# Mutations in a minibinder against a muconolactone isomerase domain

The target was a bacterial muconolactone isomerase domain-containing protein.

Target sequence: MKILALEVENPACAQTVNPELLREEALAVKQLMQAGWIREIYFHAEAHTAVIVMEAQDRSEAEAFLFGLPLVRSGAIRFDIIPLEPYDGFNRLL

Starting binder: SEEEAEELLERFADFLEERYGDAEFLREDNGDYAARALAFFRVGLRLGFDYSFEEIYRILKAQ

All structures and binding outcomes described here were computed, and none was tested by experiment.

## N30->D

The first candidate altered binder loop residue N30, which had no persistent contact with the target. When N30->D was modeled, the stability of the complex was about unchanged, and the starting design remained the reference, the best design so far. The candidate could not be placed reliably, but the result was consistent with a position outside the interface.

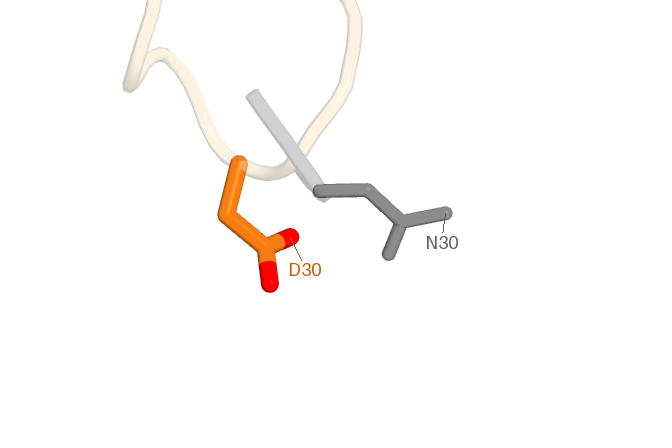
N30->D laid onto the earlier pose, with the old side chain gray, the new one orange and no target residue (otherwise blue) close enough to draw. The close-ups each come from a single predicted structure, whose polar contacts are dashed; the discussion ignores those that don't recur across predictions.

## F49->W

Binder loop residue F49 rested against target G68. Compared with the reference, F49->W produced tighter predicted binding and was carried forward. W49 retained G68, reached target Q31, L32 and F65, and hydrogen-bonded to Q31, as the backbone of binder L47 now did too. The larger indole probably suited this patch by covering nonpolar surface while offering an NH to the glutamine.

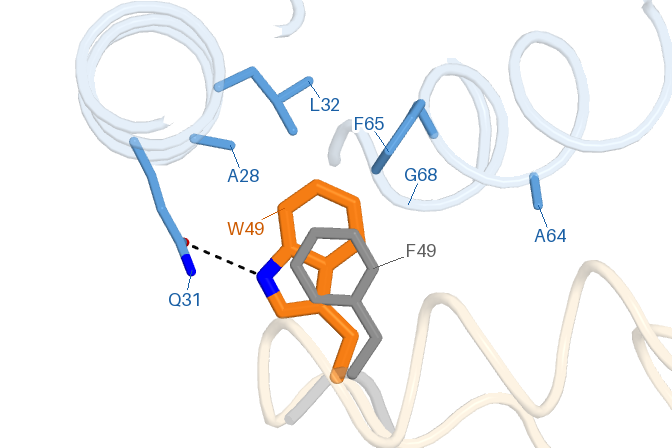
F49->W with target Q31, L32, F65 and G68.

## F40->Y

In the binder's second helix, F40 lay against target E63, A64 and F67. The F40->Y candidate was predicted to bind about as strongly as the reference and was not retained. Y40 kept these contacts and added a hydrogen bond to E63, whose benefit may have been offset by the cost of stripping water from the hydroxyl.

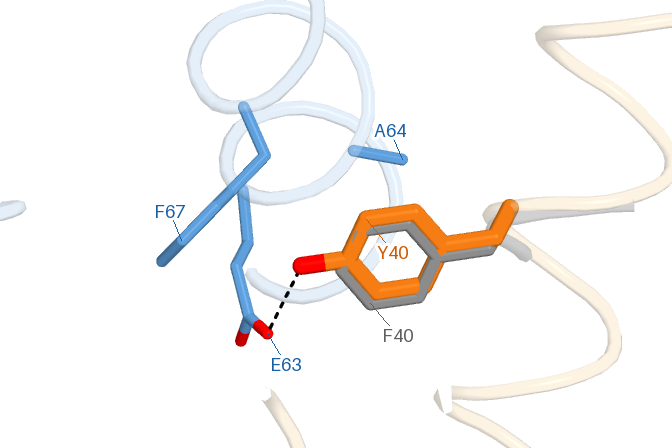
F40->Y with target E63, A64 and F67.

## R36->I + L47->V

In the same helix, R36 formed a salt bridge with target E63, while L47 touched target F65 and bonded through its backbone to Q31. Together, R36->I + L47->V strongly disfavored predicted binding and were discarded. No dependable complex emerged. Losing the charge or shortening the leucine could have been responsible, but the effects were not separated.

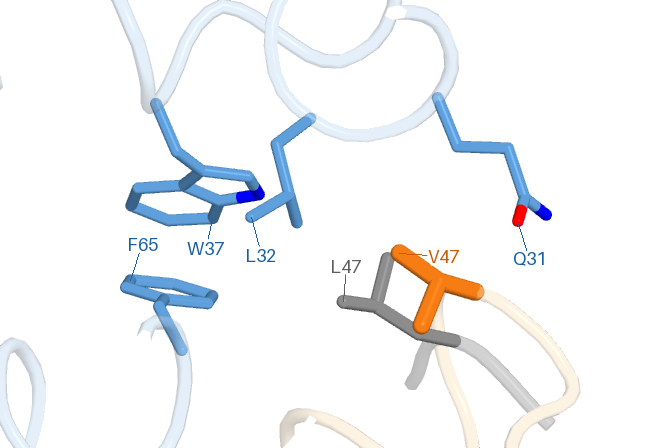
L47->V with target Q31, L32, W37 and F65.

## V43->I + L47->V

This candidate paired the same mutation of L47 with one at V43, a second-helix residue seated on target A64 and F65. Under V43->I + L47->V, the predicted interface became much weaker, and the reference stood. The new geometry was uncertain. Adding bulk at one site and removing it a turn away may have spoiled the fit around F65, though neither mutation could be blamed alone.

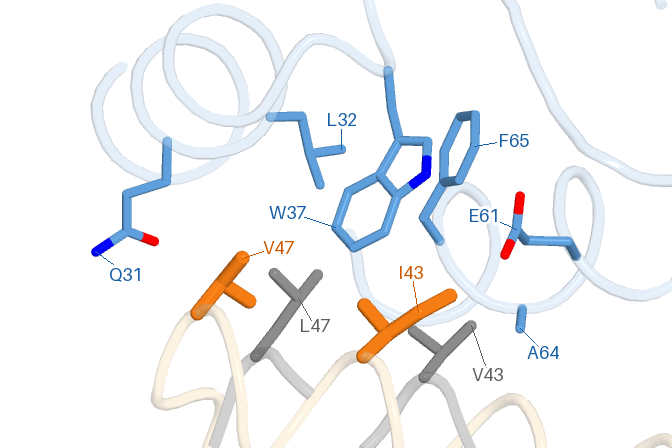
V43->I + L47->V with target Q31, L32, W37, E61, A64 and F65.

## F40->L

Leucine next replaced binder F40, the ring contacting target E63, A64 and F67. When F40->L was modeled, the complex was greatly destabilized, and phenylalanine was kept. The leucine's contacts could not be assigned, but the tolerance of tyrosine suggested that this site needed a broad aromatic face.

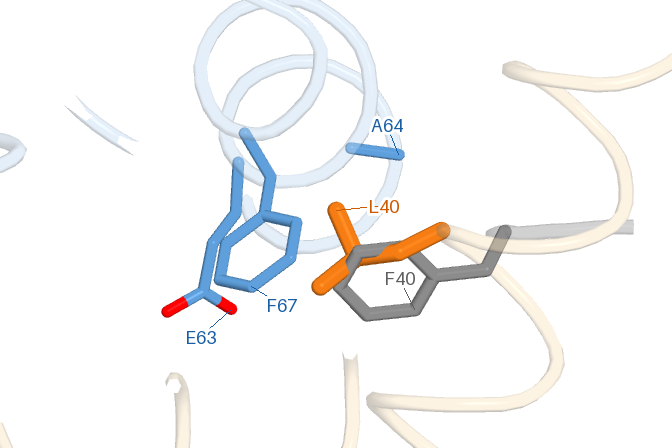
F40->L with target E63, A64 and F67.

## R46->H

Late in the binder's second helix, R46 lay against target W37 and formed a salt bridge with E61. Relative to the reference, R46->H produced far looser predicted binding and was dropped. No reliable arrangement was found. Histidine, shorter and mostly uncharged, probably could not sustain the salt bridge.

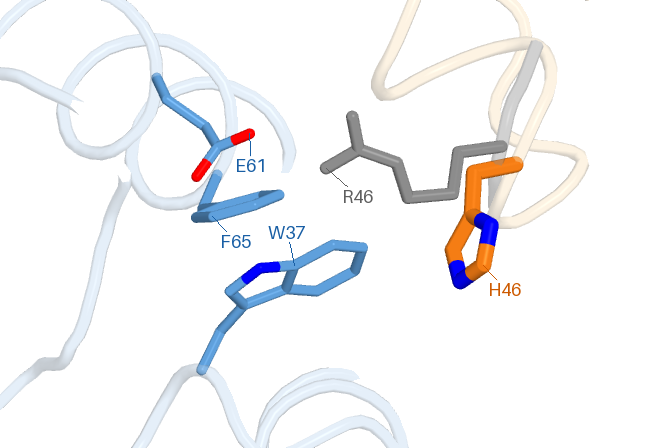
R46->H with target W37, E61 and F65.

## D50->I

Binder loop residue D50 hydrogen-bonded through its backbone to target R73. The D50->I candidate was predicted to bind less strongly than the reference and was set aside. Its placement was unresolved. Although isoleucine has the same backbone groups, its branched side chain may have distorted the loop, or the negative charge near R73 may have mattered.

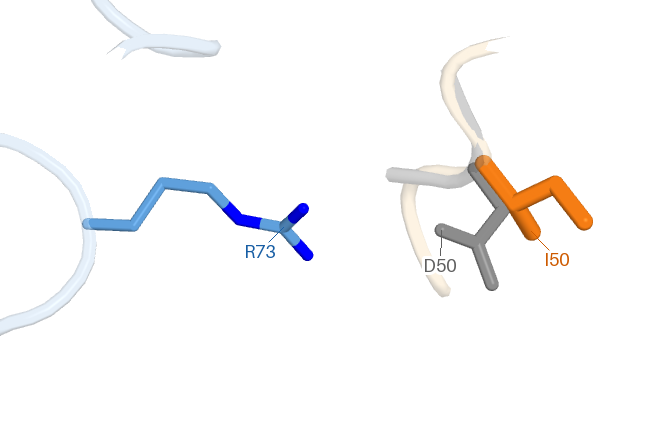
D50->I with target R73.

## L47->G

This mutation removed the side chain of binder L47, a residue that contacted target F65 and Q31. L47->G disfavored predicted binding and was not kept. The model gave no trustworthy contacts, but glycine would be expected to forfeit the nonpolar contact with F65 and loosen the end of the helix.

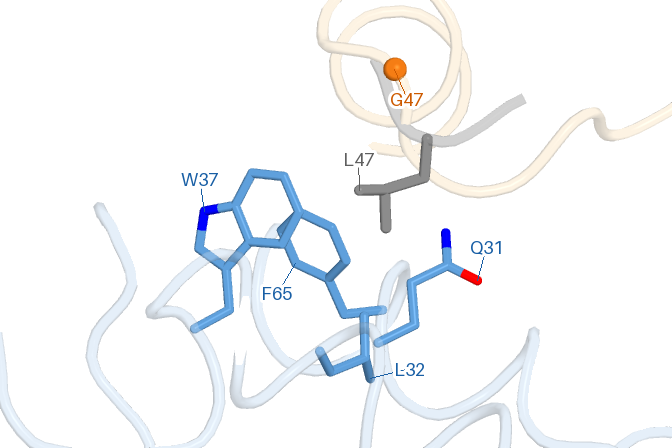
L47->G with target Q31, L32, W37 and F65.

## S52->D

Binder loop residue S52 only grazed target R73. Under S52->D, the predicted interface became weaker, so serine stayed. D52 made no lasting target contact. Binder I56 gained a contact with target F67, but L47 and W49 lost their hydrogen bonds to target Q31, and W49 no longer rested against it. The aspartate may therefore have acted indirectly, by shifting the loop.

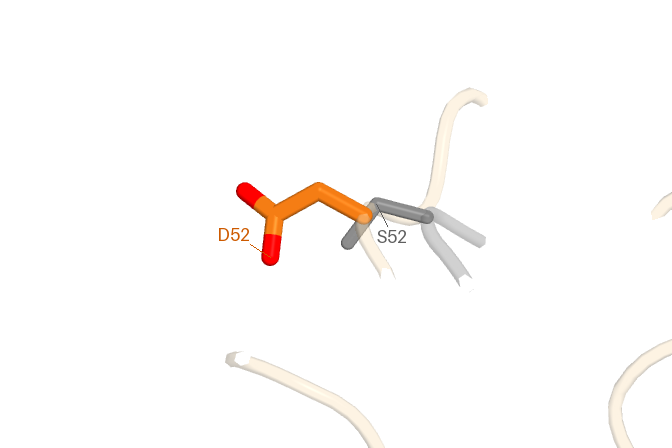
S52->D, with no target residue close enough to draw.

## R36->K

Lysine preserved the charge of binder R36, the salt-bridge partner of target E63. When R36->K was modeled, the complex was severely destabilized, and arginine was retained. The binding geometry was undetermined. Positive charge alone appeared insufficient, perhaps because pairing with E63 required arginine's reach or its forked hydrogen-bonding group.

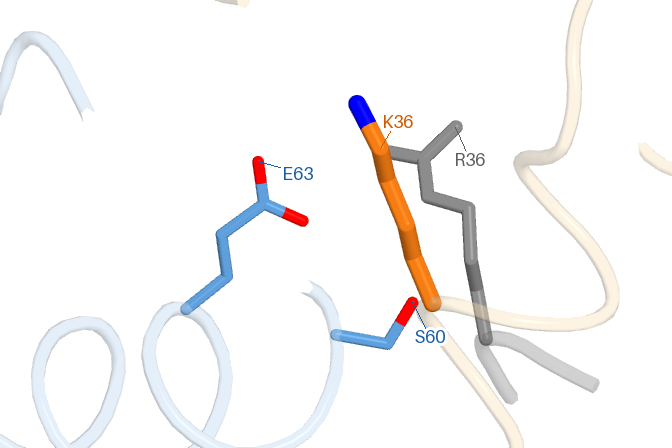
R36->K with target S60 and E63.

## D50->G

Glycine was tried at binder D50, whose backbone bonded to target R73. Compared with the reference, D50->G produced looser predicted binding and was abandoned. No firm structure was obtained. Since both a bulky residue and a minimal one fared worse, the likelier cause was loss of the aspartate itself, through its charge or its support of the loop.

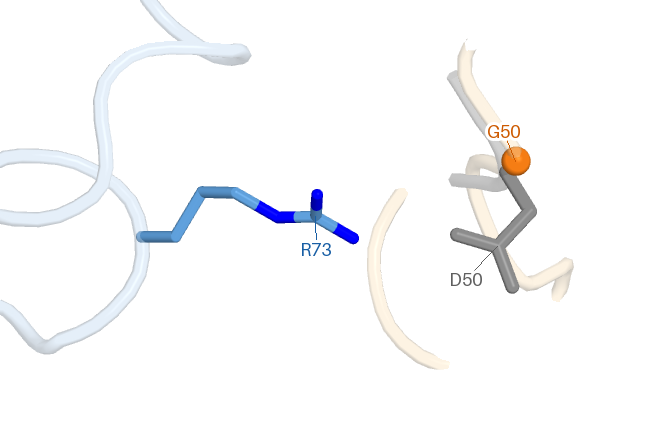
D50->G with target R73.

## V43->M

Binder V43, which sat on target A64 and F65, was now mutated alone. The V43->M candidate was predicted to bind far less strongly than the reference and was not pursued. Its contacts remained uncertain, but methionine was plausibly too long for a snug site, a reading compatible with the earlier candidate containing isoleucine there.

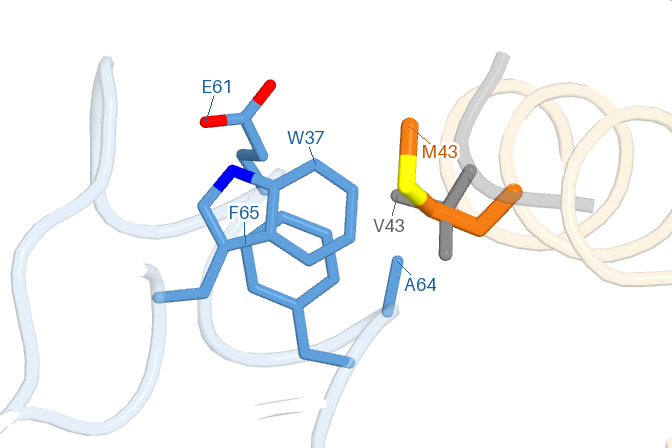
V43->M with target W37, E61, A64 and F65.

## R46->Y

Tyrosine took the place of binder R46, which engaged target W37 and E61. R46->Y heavily disfavored predicted binding, leaving the reference unchanged. The binder could not be positioned with confidence. As with histidine, a ring apparently could not replace a long cationic side chain able to meet both the tryptophan and the glutamate.

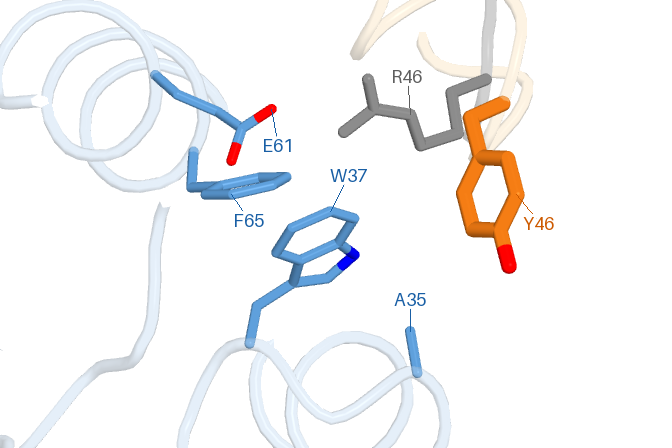
R46->Y with target A35, W37, E61 and F65.

## L47->M + Y51->F

Binder L47 contacted target F65 and Q31, while loop residue Y51 lay on target F67 and G68 and hydrogen-bonded to the backbone of A64. Under L47->M + Y51->F, the predicted interface became much stronger, and this candidate, still carrying W49, became the reference.

M47 nestled against Q31 and F65, and F51 against F67, G68 and target R73. The hydrogen bonds formerly made from these positions were gone. A flexible methionine and a ring freed of its hydroxyl may have fitted closely enough to outweigh that loss, although neither mutation was tested alone.

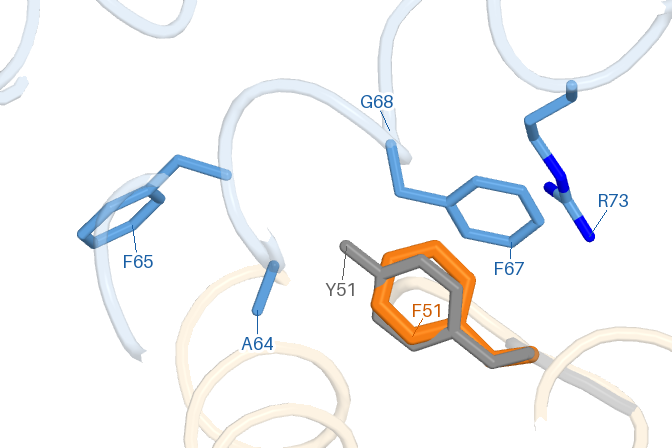
Y51->F with target A64, F65, F67, G68 and R73.

## I59->H

In the binder's third helix, I59 touched target F67. When I59->H was modeled, the complex was stabilized, and the mutation was kept. H59 still touched F67 and added a hydrogen bond to target E63. Its polar ring probably suited this boundary between aromatic and acidic surface.

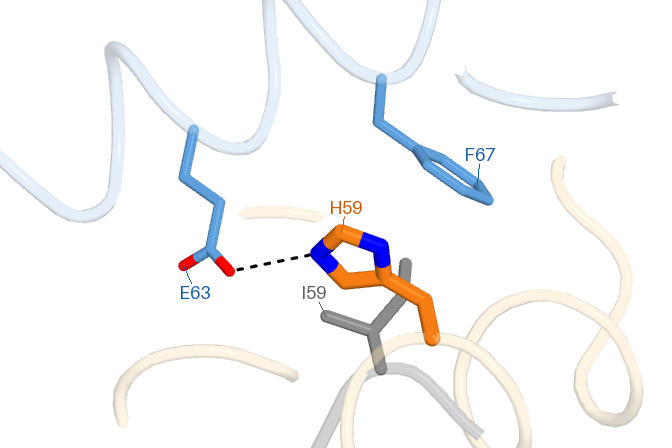
I59->H with target E63 and F67.

## F49->W + L47->M + Y51->F + I59->H

The best design overall combined these mutations and was predicted to bind far better than the starting binder, through a confidently modeled interface.

Final binder: SEEEAEELLERFADFLEERYGDAEFLREDNGDYAARALAFFRVGLRMGWDFSFEEIYRHLKAQ

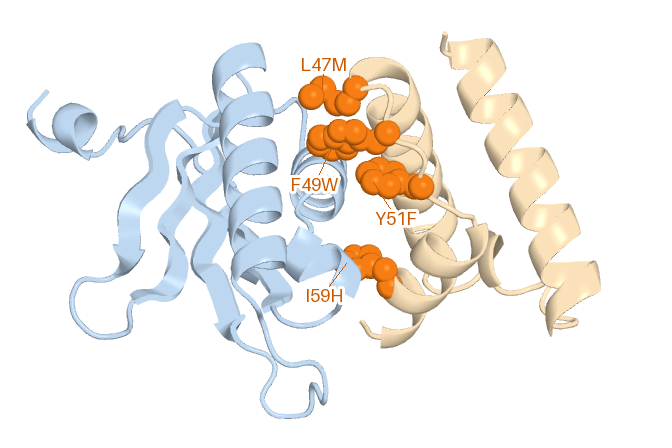
The final complex, with the target pale blue, the binder pale orange and side chains differing from the start as orange spheres.

## What the predictions favored

The predictions favored a nonpolar core over target A64, F65, F67 and G68. On the binder, this meant an aromatic ring at position 40, a compact valine at 43, and tryptophan at 49 reaching toward target Q31 and L32. Methionine at 47 and phenylalanine at 51 were favored as a pair.

Around this core, the models preferred binder arginines at 36 and 46, facing target E63 and E61 respectively, aspartate at 50 near target R73, and histidine at 59 between target F67 and E63. Binder A39 on target S60 and the salt bridge from binder E55 to target R73 were present in both the starting and final designs but were never varied.

The predictions argued against replacing either arginine, even with lysine at 36, and against leucine at 40, extra bulk at 43, glycine at 47, loss of aspartate at 50 and its introduction at 52. Valine at 47 was suspect, though tried only in combinations. Hydrogen bonds alone were a poor guide, since one candidate gained a bond without predicted benefit and another improved greatly while giving bonds up.